User: A methionine on this target, a hemerythrin domain-containing protein from Bacillus, lies beneath two helices of a minibinder. What surrounds it?

Target: MLSCHHNGQFIEGLPLSPGLQLLKNEHVALNEQKKDIYDQARGLISSLSKGIYKIEEIIDLRDNVLSFFKELHAHSEKEEEYLFNMMAVHMDRHSGPLVVMELEHEEAKRLINQFLGNTEHSTDGKETSAAIENCRLIIEAYHVLSSHFMKEEQVLFPMAENVLSDDQKEDLWKHVANAS

Starting binder: MSKREKALAMFPAIVEAFRIYFGSDDPDSEDYVRRILKDEGNMSEKEVRSMIRVLRKMRKRLRQ

Reply: That is Met159, part of a mostly helical surface with a nonpolar patch that includes Pro97, Val100 and Val155. The binder covers it with helices 1 and 3. Every structure here, and every gain, loss or lack of change, is a computed estimate rather than a measurement.

User: What happens with lysine 46 to isoleucine, glutamate 47 to aspartate and arginine 61 to tyrosine?

Reply: Predicted affinity decreases sharply. In the starting binder, Lys46 grazes the target's Asp92, Glu47 hydrogen-bonds to the Gly96 backbone, and Arg61 to the Glu161 backbone. Shorter aspartate might not reach, but the variant has no reliable pose to check.

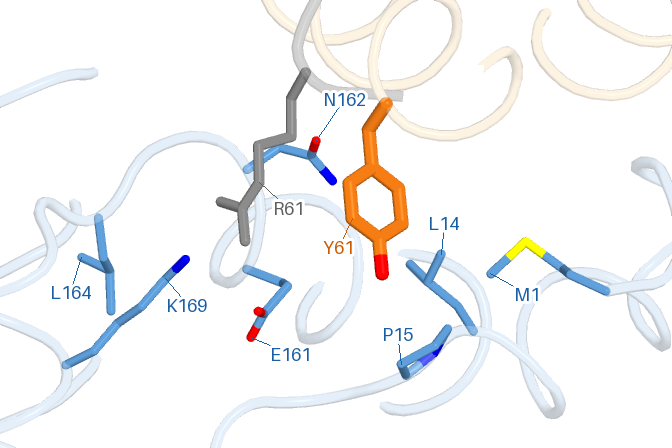
Arginine 61 to tyrosine near Glu161, Asn162 and Lys169, with the old side chain gray, the new one orange and target residues blue. Each close-up shows one of several predicted models, with close polar atoms joined by dashes; some don't hold up in repeat predictions, and the text doesn't count them.

User: And arginine 19 to threonine, lysine 57 to glutamine and arginine 61 to threonine?

Reply: The modelled interaction gets much weaker. The binder's Arg19 only brushes the target's Asn7, whereas Lys57 hydrogen-bonds to His90 and Arg61 rests on Asn162. Without a dependable pose, the responsible substitution is unclear.

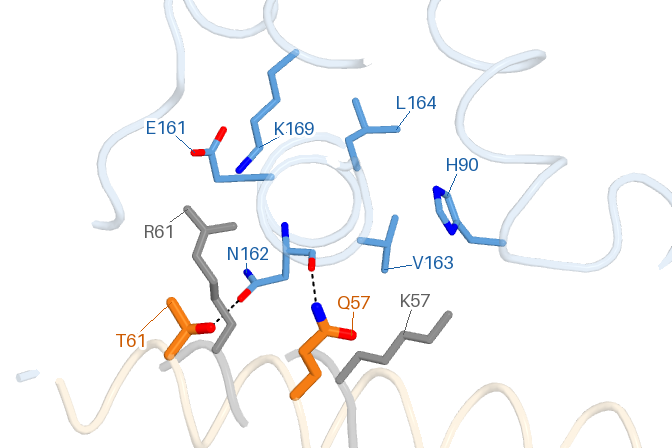
Arginine 61 to threonine and lysine 57 to glutamine, with the target's His90, Glu161 and Asn162.

User: What about serine 50 to histidine, methionine 51 to leucine and arginine 61 to serine?

Reply: These are predicted to impair binding severely. Beforehand, the binder's Ser50 skims the target's Met91 and Asp92, and Met51 lies against Pro97 and Met159; afterwards, the placement is uncertain. All three variants replace Arg61, suggesting it matters, though none isolates it.

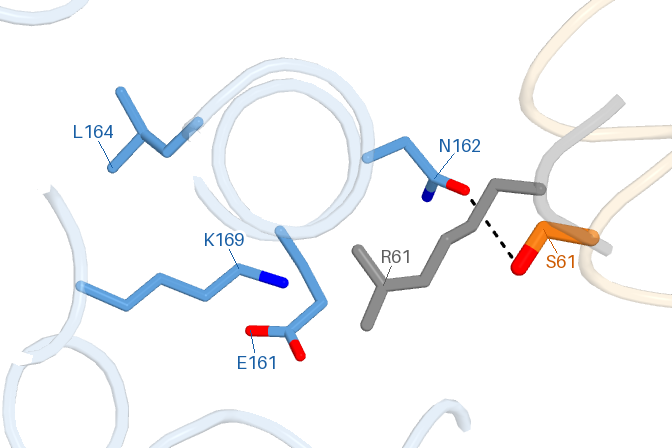
Arginine 61 to serine beside the target's Glu161, Asn162 and Lys169.

User: Serine 50 to aspartate, alone?

Reply: Predicted affinity increases, making this the best design so far. Serine lightly touches the target's Met91 and Asp92, and aspartate only Asp92, so the contacts don't explain the gain.

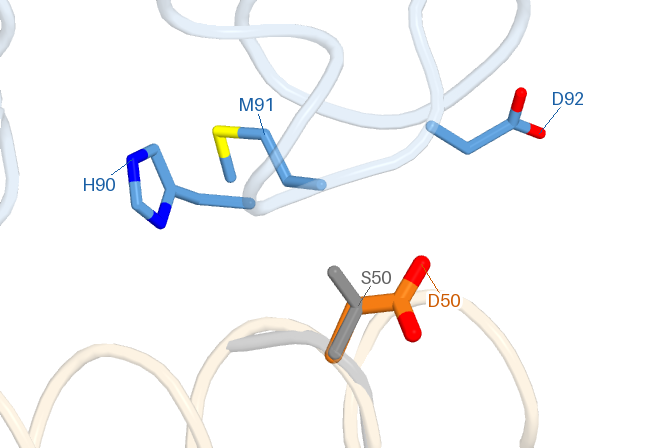
Serine 50 to aspartate near the target's His90, Met91 and Asp92.

User: From there, lysine 3 to glutamine, valine 15 to isoleucine and lysine 57 to glutamate?

Reply: The modelled interaction gets weaker, so these are dropped. The binder's Gln3 keeps lysine's contact with the target's Leu103, and Ile15 presses closer to Gln154 and Val155. Glu57 trades the His90 hydrogen bond for Val163, whose nonpolar side chain may suit a carboxylate poorly.

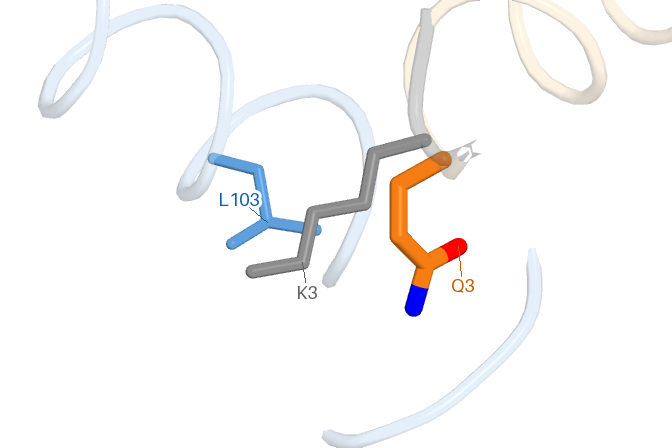
Lysine 3 to glutamine beside the target's Leu103.

User: How does arginine 19 to asparagine fare?

Reply: Predicted affinity is essentially unchanged, and arginine stays. Asparagine hydrogen-bonds to the backbone of the target's Gly8, where arginine has no lasting contact. A bond to a loop may merely replace one to water.

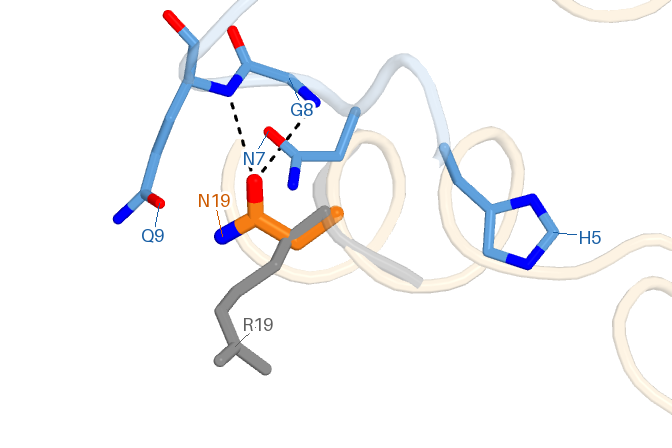
Arginine 19 to asparagine near the target's Asn7, Gly8 and Gln9.

User: Phenylalanine 22 to methionine, leucine 62 to alanine and arginine 63 to glutamine?

Reply: Together they are predicted to impair binding. The binder's Phe22 rests on the target's Ile11 and Leu62 on Asn162, while Met22 just brushes Asn7 and Gln9, and Ala62 grazes Cys4. Position 63 makes no stable contact either way, so lost packing is the likelier cause.

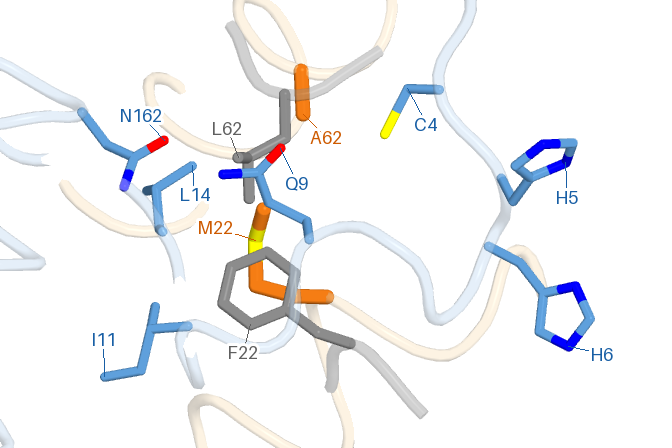
Leucine 62 to alanine and phenylalanine 22 to methionine, with the target's Cys4, Ile11 and Asn162.

User: Arginine 4 to valine, methionine 10 to isoleucine and glutamate 47 to glutamine?

Reply: There is a large decrease in predicted affinity. The binder's Arg4 only skims the target's Val144 here, but Met10 covers Gly96, Pro97 and Val100, and Glu47 bonds to Gly96. Branched isoleucine might fit worse than flexible methionine, though no trustworthy pose emerges.

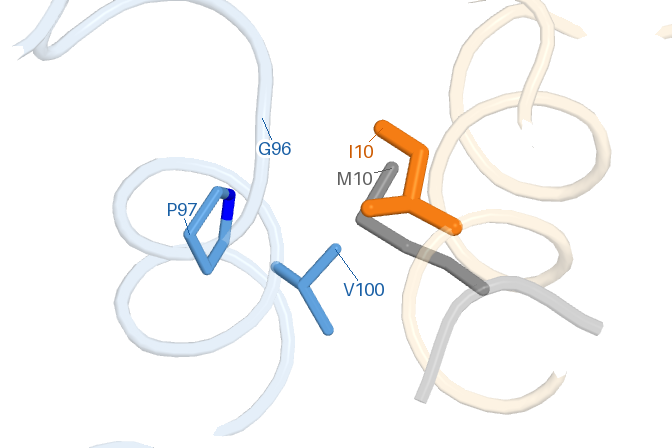
Methionine 10 to isoleucine beside the target's Gly96, Pro97 and Val100.

User: What does phenylalanine 22 to leucine do?

Reply: It is predicted to improve binding and joins Asp50 in the best design so far. Leucine touches the target's Ile11 less than phenylalanine does, so contacts don't account for this. Its greater preference for helices might contribute.

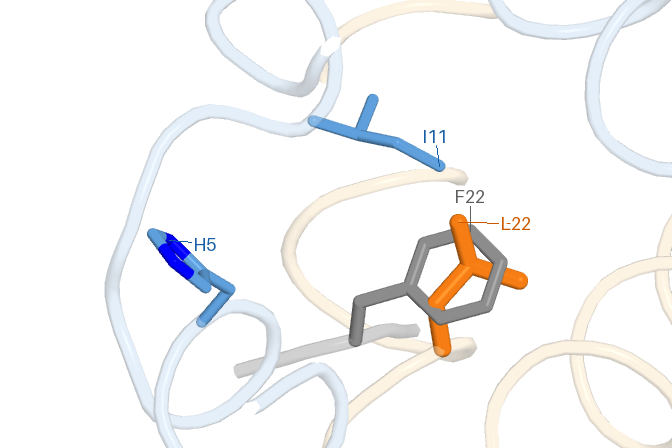
Phenylalanine 22 to leucine near the target's His5 and Ile11.

User: Valine 15 to isoleucine, glycine 23 to lysine and glutamate 47 to lysine?

Reply: The modelled interaction becomes far weaker, with no convincing pose. The binder's Val15 has only glancing contact with the target's Gln154 and Val155, as does its loop residue Gly23 with His6 and Asn7. Glu47 fits against Ser95 and Gly96. Every replacement of it accompanies a large loss, but always alongside other substitutions.

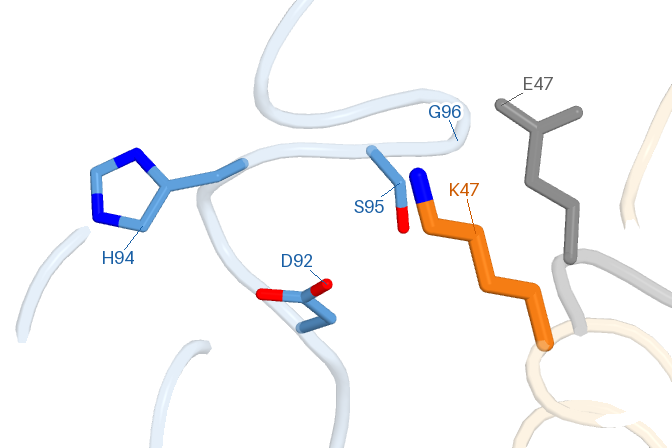
Glutamate 47 to lysine, overlaid on the earlier design's pose, near the target's Asp92, Ser95 and Gly96.

User: And proline 12 to alanine?

Reply: Predicted affinity decreases steeply. Neither residue holds a contact with the target, yet the binder shifts. Its Met10 leaves the target's Pro97 and Val100, and Lys46 loses a salt bridge to Asp92. New contacts, from Leu22 to Phe10, Lys57 to Asn162 and Met58 to Pro158, do not compensate. Proline probably shapes helix 1 to fit.

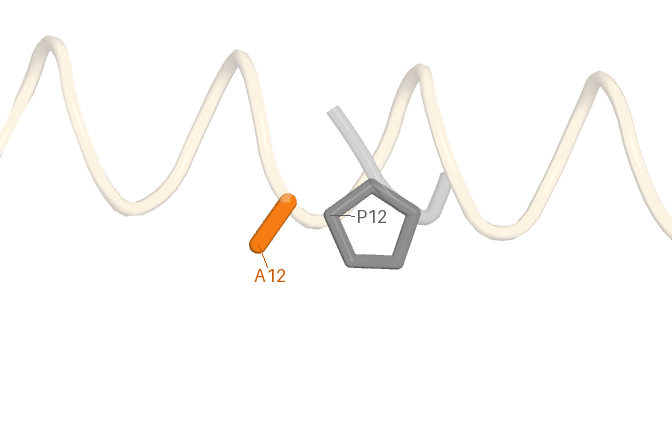
Proline 12 to alanine, with no target residue close enough to be drawn.

User: Valine 54 to isoleucine?

Reply: This is predicted to impair binding. Valine sits on the target's Met91 and Met159, and isoleucine also reaches His90 and Val163. The extra carbon may crowd an already filled space.

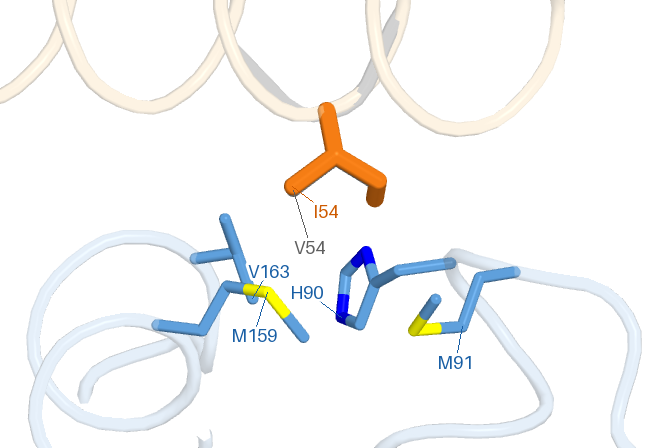
Valine 54 to isoleucine among the target's His90, Met91, Met159 and Val163.

User: What about methionine 51 to isoleucine?

Reply: The modelled interaction holds about steady, and methionine is kept. Contact moves from the target's Met159 to Pro97, apparently an even exchange of nonpolar surfaces.

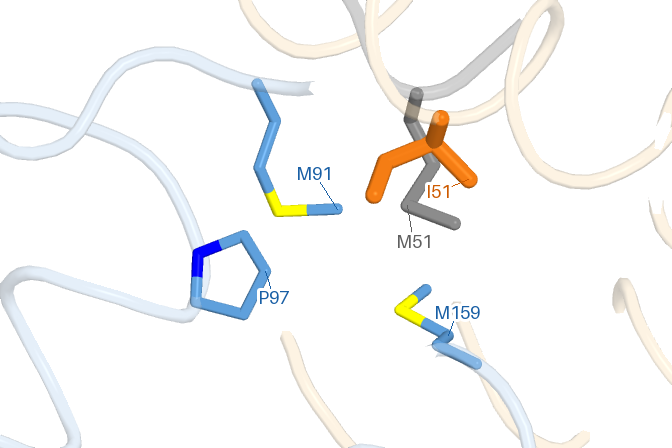
Methionine 51 to isoleucine near the target's Met91, Pro97 and Met159.

User: Arginine 63 to asparagine?

Reply: Predicted affinity hardly moves, so arginine remains. Neither side chain, near the binder's end, settles against the target.

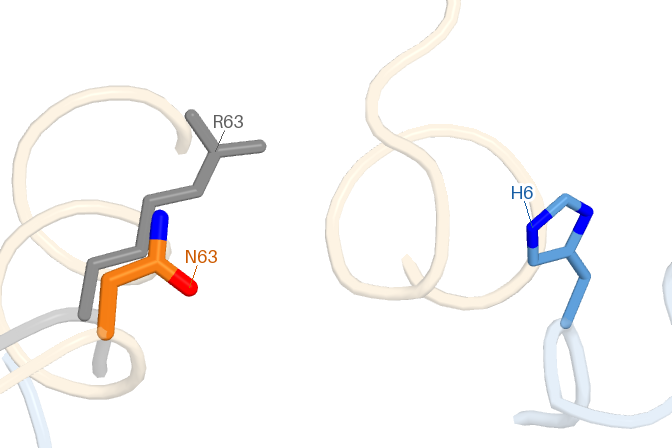
Arginine 63 to asparagine, with the target's His6.

User: Lysine 3 to tyrosine, leucine 8 to tyrosine and lysine 57 to leucine?

Reply: The modelled interaction gets stronger, and all three are kept. Where the binder's Lys3 grazes the target's Leu103, tyrosine's broad ring lies across Leu103, Glu104 and Glu107. Leu57 gives up the His90 hydrogen bond for a nonpolar match with Val163, while position 8 stays out of contact. Elsewhere, Lys46 settles against Asp92 and Ala7 leaves Val100. No single substitution can be credited.

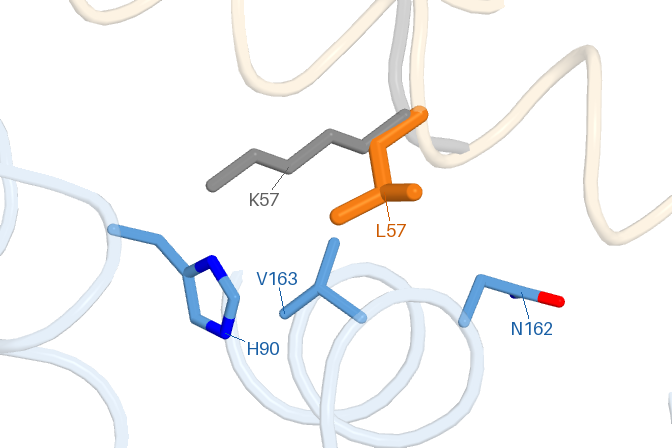
Lysine 57 to leucine near the target's His90, Asn162 and Val163.

User: Which design is best overall?

Reply: This one, carrying Tyr3, Tyr8, Leu22, Asp50 and Leu57. Its interface is confidently modelled, and its predicted affinity is far above the starting binder's.

Final binder: MSYREKAYAMFPAIVEAFRIYLGSDDPDSEDYVRRILKDEGNMSEKEVRDMIRVLRLMRKRLRQ

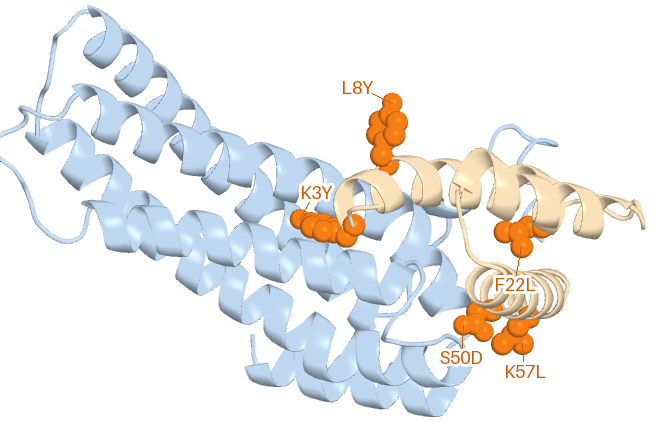
The final complex, with the target pale blue, the binder pale orange and side chains that differ from the start as orange spheres.

User: So what does this target want?

Reply: The predictions favor a nonpolar core. The binder's Met10, Phe11, Ile14 and Phe18 cover the target's Pro97, Val100, Val155 and Met159, although none is tested alone. Met51, Val54 and Met58 also meet Met159, with isoleucine tolerated at 51 but unfavorable at 54. Leucine is preferred to phenylalanine at 22, and tyrosine at 3 and leucine at 57 look useful in combination.

At the rim, they favor polar partners: the binder's Glu47 and Asp50 bond to the target's backbone at Gly96 and Asp92, Arg61 to that of Leu164, and Arg4 and Lys46 pair with acidic side chains. Positions 19 and 63 each accept asparagine.

They argue against replacing Pro12 with alanine and, less certainly, against disturbing Glu47 or Arg61. Added contacts alone are a poor guide to predicted affinity here.